The target was a DNA repair and recombination domain protein from Phocaeicola vulgatus, possibly one domain of it: MFPGKIKKNKEDTKKVSFRLFKEGMKVKEIAEFRELTTGTISNHLLHYVRTGDIKLQELVDQEKINYITAHLQKFSSLPQGVKEIKEKLGEYTSYDEIRFVFEAYKKHIPA

The starting binder was a nanobody: QVQLVESGGGLVQPGRSLRLSCAASGYSGPLILLAWYRQAPGKQRELVASILSNGRTNYADSVKGRFTISRDNGKNTVYLQMNSLKPEDTAVYYCNVNLTPYWGQGTQVTVSS

Co-folded model of the target and the binder:
Amino acid sequence: MFPGKIKKNKEDTKKVSFRLFKEGMKVKEIAEFRELTTGTISNHLLHYVRTGDIKLQELVDQEKINYITAHLQKFSSLPQGVKEIKEKLGEYTSYDEIRFVFEAYKKHIPA
Amino acid sequence: QVQLVESGGGLVQPGRSLRLSCAASGYSGPLILLAWYRQAPGKQRELVASILSNGRTNYADSVKGRFTISRDNGKNTVYLQMNSLKPEDTAVYYCNVNLTPYWGQGTQVTVSS
Repeated sequence: MFPGKIKKNKEDTKKVSFRLFKEGMKVKEIAEFRELTTGTISNHLLHYVRTGDIKLQELVDQEKINYITAHLQKFSSLPQGVKEIKEKLGEYTSYDEIRFVFEAYKKHIPA
Repeated sequence: QVQLVESGGGLVQPGRSLRLSCAASGYSGPLILLAWYRQAPGKQRELVASILSNGRTNYADSVKGRFTISRDNGKNTVYLQMNSLKPEDTAVYYCNVNLTPYWGQGTQVTVSS
């Protein structure tokens, strides 16, 4: 049975997305189920990537991680956001894939 | 498939130096981002230093000016020169390639006060 009202606490909403992801749902499926955007679900899961509860490779293939990282190093300074990176990389990689890799990259090369 | 072998650790007195090495084998892609992490007992693994294939580096604040990361472009090897060692640097040191989830056994660095 679906629970009653969902609490408006940010931590509670992120945990719901995380549990659905670990049960095998893809980001798009979670977004549809929860009636949220894929960007919102990606931000929820990013929290758990930062804590180590989700490995980056669960969200992005290693070949795409390498591709994105190789192109990120070509920027003379850290890009302001994912849109700037997406414009350089084109259709091979999605906004969400770039977002996940960019967050890990920033930990290693913050400037 | 990927194998990371860290070496060069040891027991040293404060103020001394060590040089760590990490050999990566079985990795079929380019070595773009190389990093050293460390983990002290009871603590989370933390980033120590990073180096990109273009030579750009970054260091944790706690090691700036004392540690130098380097890489051999002709080999699958990353190094960490650790000078002016402090007891706080005591940890197992690990290397990483391209943000992969593969970790070696690490190399123990112990700085006894």

Numbering runs sequentially along each chain, without an antibody scheme. The site was mostly helical, including target Q57, Q62, N66, T69, Q73, Y105 and H108, and was edged by loops carrying F75, I109 and P110. All three of the nanobody's binding loops (CDR1 to CDR3) reached it, as did framework Y37 and L47. Every structure and binding outcome here was computed, not measured. Each variant was compared with the working design, the best so far. Edited residues belong to the binder, and their contact partners to the target.

N54I replaced a CDR2 asparagine that hydrogen-bonded to the backbone of Q73. The variant was predicted to bind more tightly and became the working design. I54 lay against Q73 and hydrogen-bonded to it through its own backbone, so the gain probably came from adding nonpolar contact while keeping a polar link.

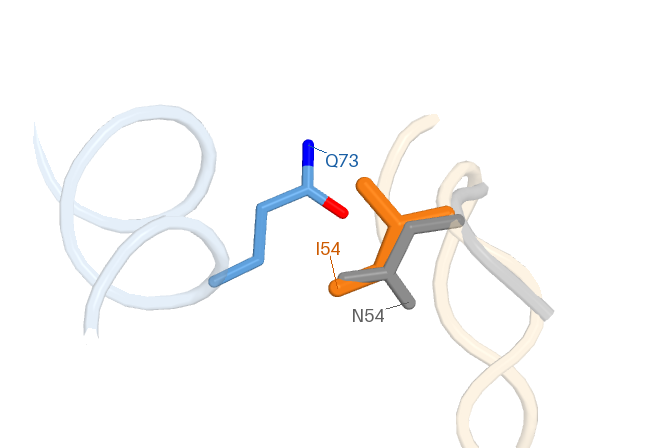
N54I beside Q73, with the old side chain gray, the new one orange and target residues blue. Dashes in these pictures mark polar contacts in a single prediction; only those that persist from model to model count as bonds in the text.

L52G+L99I changed CDR2 L52, which touched Q73, Y105 and I109, and CDR3 L99, which sat against target L56, I65 and H108. Binding was predicted to be far weaker, and no reliable complex emerged. Glycine removes a side chain and isoleucine branches closer to the backbone, so either could have spoiled the fit.

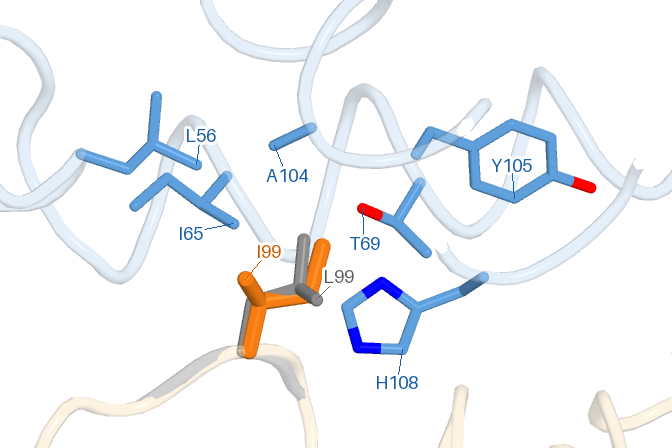
L99I near target L56, I65 and H108.

I32L+L52I swapped isomers at CDR1 I32, which rested on N66, T69 and A70, and at L52. This pair was predicted to bind much more weakly. L32 kept its partners and added a backbone hydrogen bond to Q73, but I52 lost Y105. Binder I54 also left Q73, and binder R56 lost a hydrogen bond to the F75 backbone, suggesting that CDR2 had been unsettled.

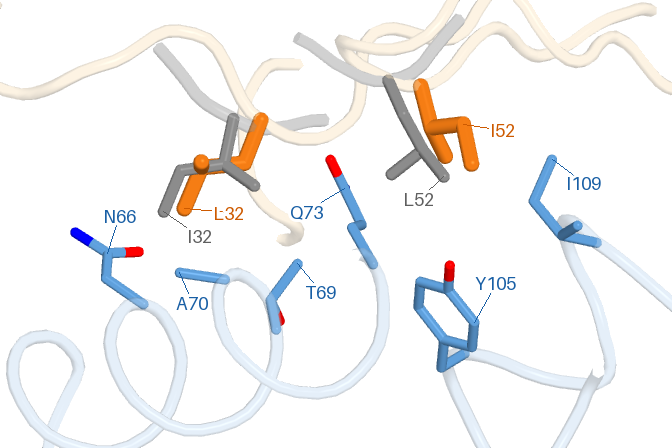
I32L+L52I with target N66, T69, A70, Q73, Y105 and I109.

L52F put an aromatic ring where leucine met Q73, Y105 and I109. The prediction was for far weaker binding. F52 traded I109 for T69 and the nanobody shifted, costing binder L33, Y37 and S50 their contacts with target H108. The ring was apparently too bulky for the original arrangement.

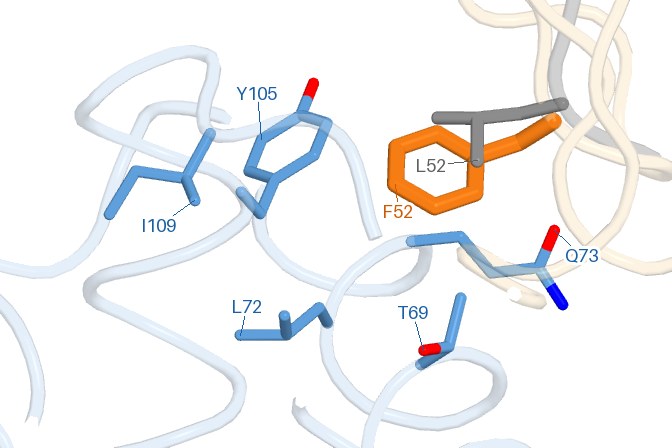
L52F among target T69, Q73, Y105 and I109.

R56M+N58S altered two CDR2 residues: R56 hydrogen-bonded to the F75 backbone, while N58 hydrogen-bonded to the H108 backbone and touched P110. The variant was expected to bind much more weakly. M56 and S58 both touched I109, and S58 kept P110, but neither hydrogen bond survived. Simple contact seemed a poor substitute for those bonds.

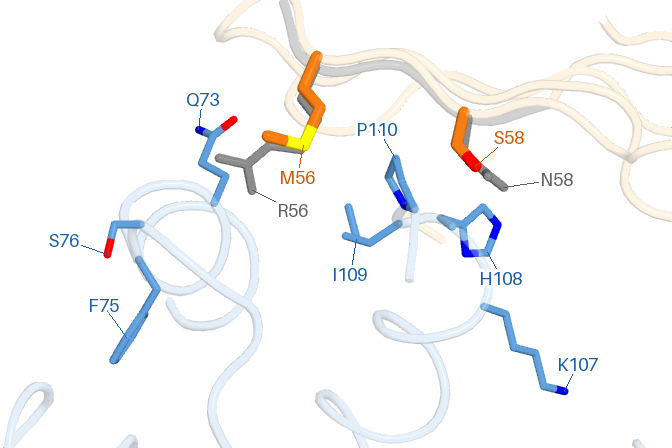
R56M+N58S near target F75, H108, I109 and P110.

I32F+N98K edited I32, on N66, T69 and A70, and CDR3 N98, which hydrogen-bonded to N66 and, through its backbone, to Q62. The nanobody was predicted to bind far more weakly and could not be placed with confidence. Two larger side chains may have crowded the same target helix.

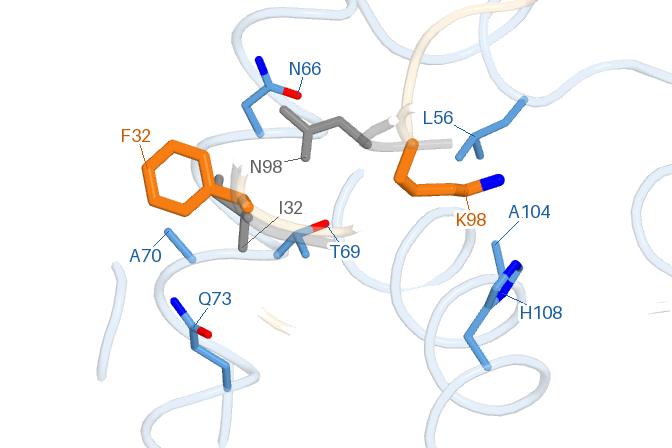
I32F+N98K laid onto the earlier design's pose, near target N66, T69 and A70.

S53V+N98L removed the hydroxyl of CDR2 S53, a hydrogen-bond partner of Q73, and the amide with which N98 met N66. Much weaker binding was predicted, with no dependable structure. Neither replacement side chain can hydrogen-bond, a plausible drawback against this polar surface.

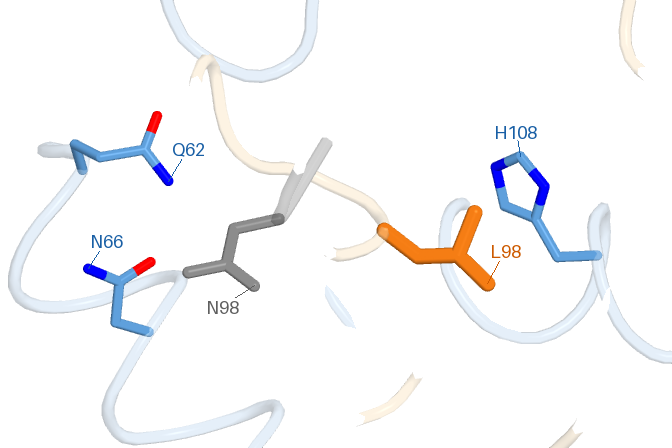
N98L with target Q62, N66 and H108.

I32L+L52D revisited I32, on N66, T69 and A70, and placed an acid where L52 touched Q73, Y105 and I109. It was predicted to bind more tightly, and both edits entered the working design. D52 hydrogen-bonded to Y105, which binder L33 now also touched, although I54 lost Q73. Since I32L+L52I differed only at 52, aspartate clearly outperformed isoleucine there, probably because a carboxylate suits the tyrosine hydroxyl.

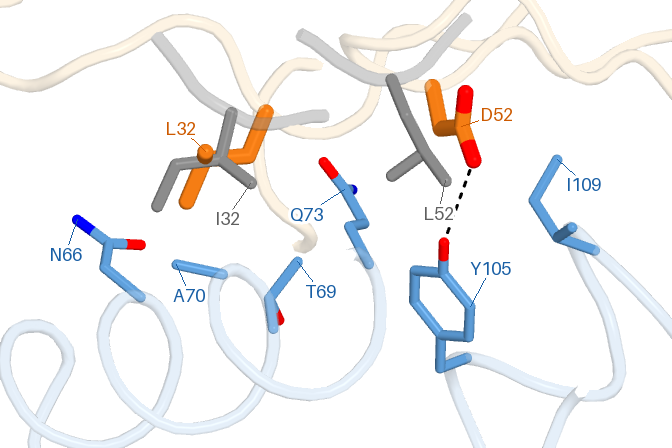
I32L+L52D with target N66, T69, A70, Q73, Y105 and I109.

D52V+S53L replaced the side chains that hydrogen-bonded to Y105 and Q73, respectively. This variant was predicted to bind more weakly. V52 still touched Y105, and L53 kept a backbone hydrogen bond to Q73, but both side-chain bonds were gone and binder L33 lost Y105 and I109. Those losses together offered a likely explanation.

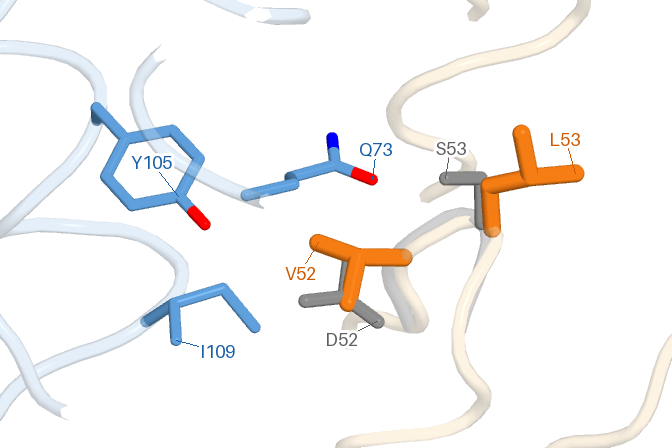
D52V+S53L beside target Q73, Y105 and I109.

L32Y+L33Y enlarged neighboring CDR1 leucines, L32 against N66, T69 and A70, and L33 against Y105, H108 and I109. Predicted binding was far weaker, and the model found no convincing placement. There may have been too little room for one or both rings.

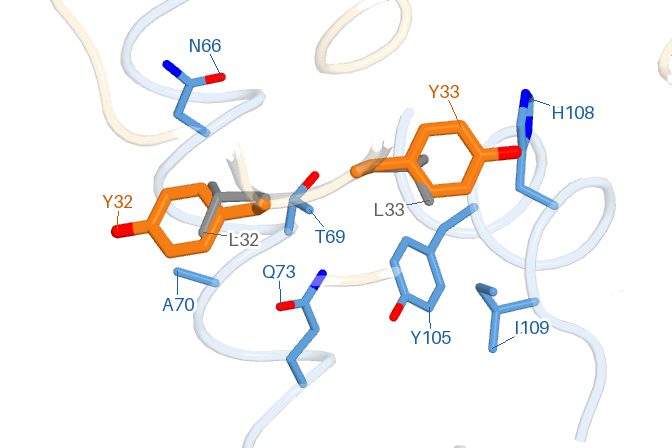
L32Y+L33Y laid onto the earlier design's pose, near target T69, A70, Y105 and H108.

R56L changed an arginine that, in the current model, touched only I109. The single edit was predicted to make the nanobody bind much more weakly, leaving its position uncertain. That contact did not explain so large an effect. Arginine's charge, or the reach to the F75 backbone seen earlier, may have mattered.

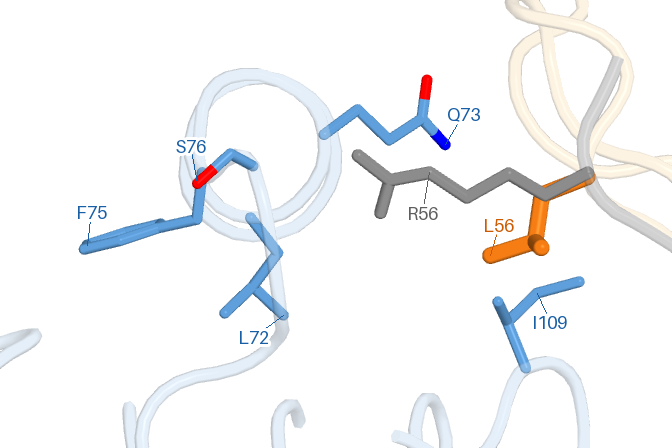
R56L laid onto the earlier design's pose, near target L72, F75 and I109.

D52I+P101W replaced D52, hydrogen-bonded to Y105, and CDR3 P101, which touched K55 and Q57. The pair was expected to bind far more weakly. W101 kept the proline's partners, while I52 touched Y105 without a hydrogen bond and binder L33 lost Y105 and I109. This echoed the variant carrying D52V, though removing proline's rigidity could also have contributed.

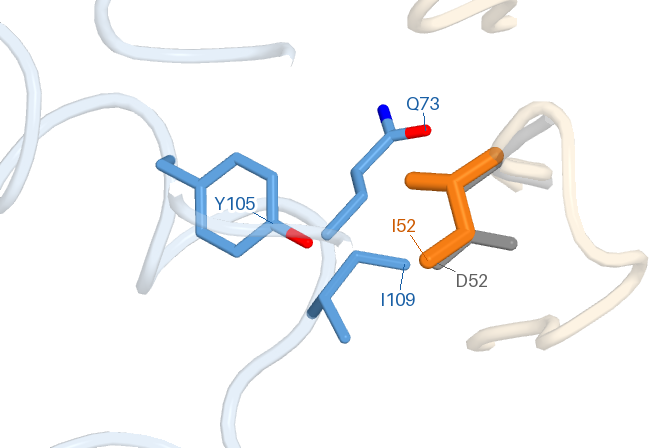
D52I with target Q73, Y105 and I109.

S50D+L99F edited two residues that touched H108: CDR2 S50, which also hydrogen-bonded to its backbone, and L99, which also met target L56 and I65. Binding was predicted to be much weaker, with no trustworthy pose. Aspartate cannot donate a hydrogen bond as serine does, and phenylalanine may have overfilled the leucine's niche.

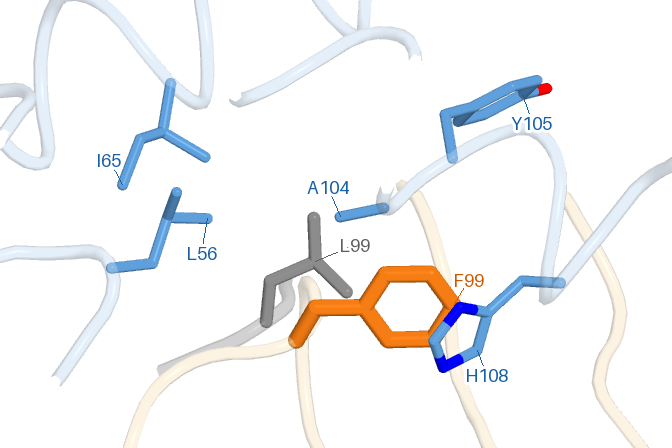
L99F laid onto the earlier design's pose, near target L56, I65 and H108.

L32I+N98D restored isoleucine where L32 met N66, T69, A70 and Q73, and put an acid in place of N98, hydrogen-bonded to N66 and Q62. Tighter binding was predicted, and this became the working design. D98 kept only the backbone bond to Q62, and I32 lay on T69, A70 and Q73. Elsewhere, binder P30 reached N66 and binder S53 and I54 settled against Q73, while D52 left I109. Better seating along the helix may have helped, but neither edit could be credited alone.

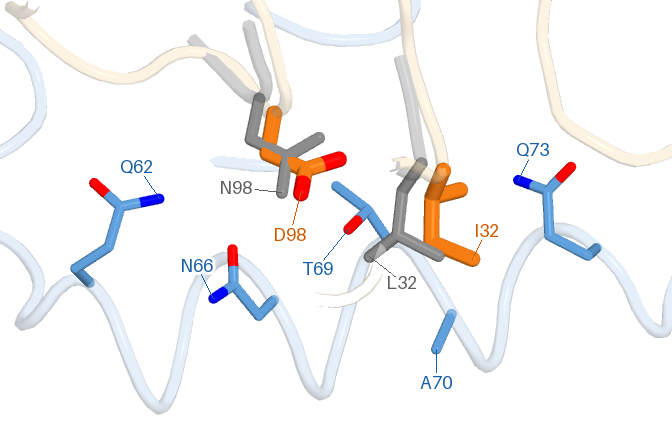
L32I+N98D with target Q62, N66, T69, A70 and Q73.

L33Y+N58V changed L33, against Y105, H108 and I109, and N58, hydrogen-bonded to the H108 backbone. The variant was predicted to bind far more weakly and yielded no credible complex. Crowding at 33 and the missing amide at 58 were both possible causes.

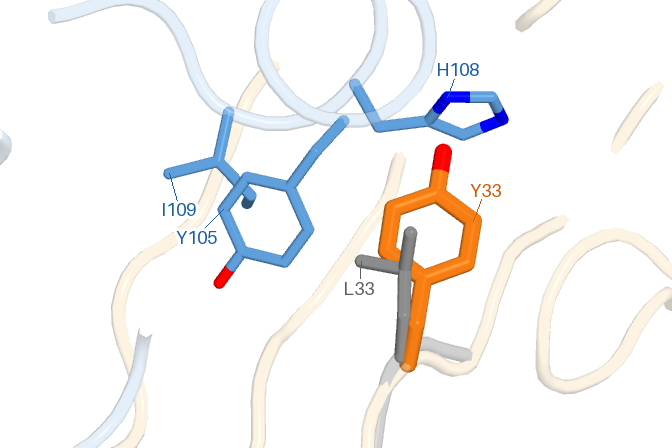
L33Y laid onto the earlier design's pose, beside target Y105, H108 and I109.

D52S+R56Y replaced Y105's partner D52 and also R56, which now hydrogen-bonded to the L72 and F75 backbones and touched L78 and I109. The prediction was for much weaker binding, without a secure pose. Serine may have been too short to reach Y105, and tyrosine lacks arginine's multiple hydrogen-bond donors.

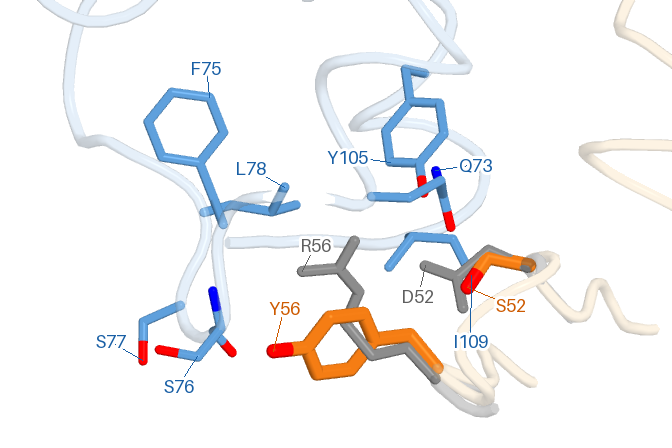
D52S+R56Y laid onto the earlier design's pose, near target F75, L78, Y105 and I109.

S50T+S53K enlarged the serines that hydrogen-bonded to the H108 backbone and to Q73. This nanobody was expected to bind far more weakly, and its placement was unresolved. Threonine retains a hydroxyl, so its extra methyl or lysine's length and charge may have interfered.

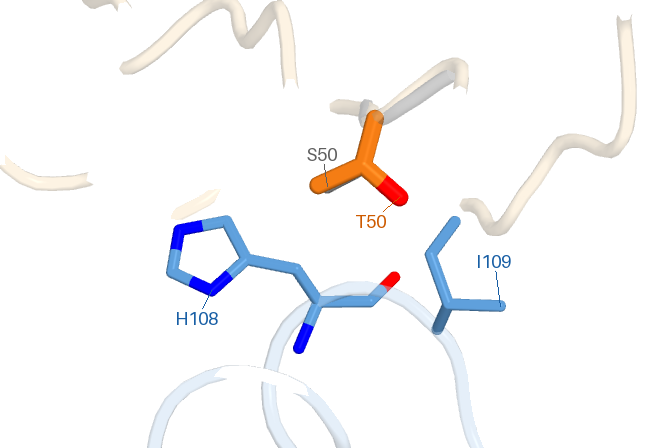
S50T laid onto the earlier design's pose, beside target H108 and I109.

I32Y+I54S changed I32, on T69, A70 and Q73, and I54, also on Q73. Much weaker binding was predicted, with no reliable arrangement. A ring at 32 may again have been too large, while serine offered less nonpolar surface at 54.

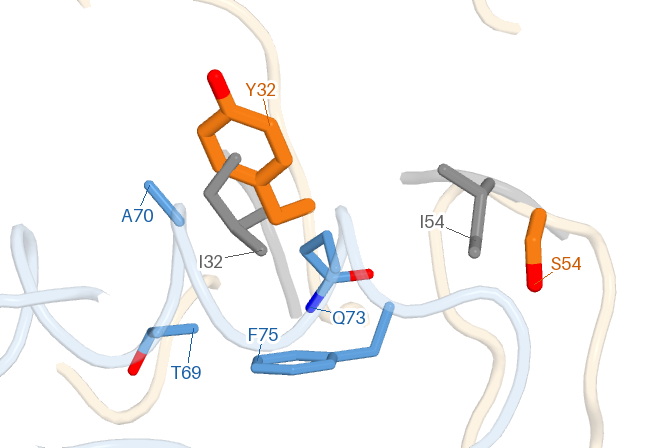
I32Y+I54S near target T69, A70 and Q73.

L33Y+I54S edited L33, against Y105, H108 and I109, and I54, against Q73. It was predicted to bind far more weakly and gave no confident structure. Every variant containing L33Y had fared this way, which suggested crowding, although the edit was never tested alone.

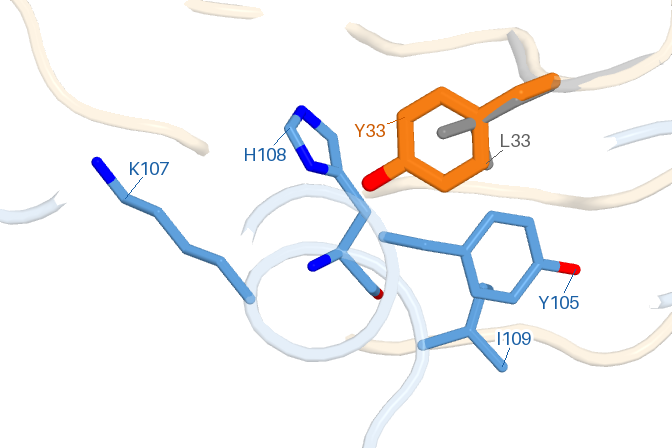
L33Y laid onto the earlier design's pose, with target Y105, K107, H108 and I109.

The best design overall carried L52D+N54I+N98D, with position 32 back at its original isoleucine. It had a confidently modelled interface and was predicted to bind far more tightly than the starting nanobody: QVQLVESGGGLVQPGRSLRLSCAASGYSGPLILLAWYRQAPGKQRELVASIDSIGRTNYADSVKGRFTISRDNGKNTVYLQMNSLKPEDTAVYYCNVDLTPYWGQGTQVTVSS

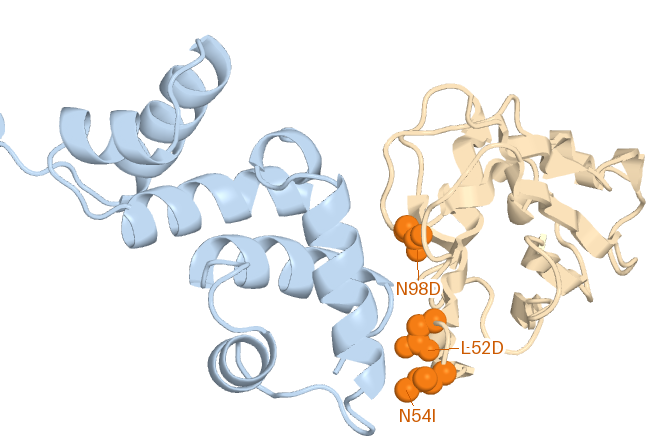
The final complex, with the target pale blue, the binder pale orange and side chains that differ from the start as orange spheres.

For this target, the predictions favor a binder that surrounds H108 and Q73. At H108, that means hydrogen bonds from binder Y37, S50 and N58, with nonpolar contact from L33, L47 and L99. At Q73, it means a small hydrogen-bonding S53 and aliphatic side chains at 32 and 54. They also favor aspartate at 52 for target Y105, arginine at 56 for the backbone around target F75, and leucine at 99 for target L56 and I65. Aspartate at 98 was favored together with isoleucine at 32.

The clearest edits to avoid are phenylalanine or isoleucine at 52 and leucine at 56. Aromatic rings at 32, 33 or 99 and the loss of polar side chains at 53 or 58 also look unfavorable, though that evidence came only from paired edits.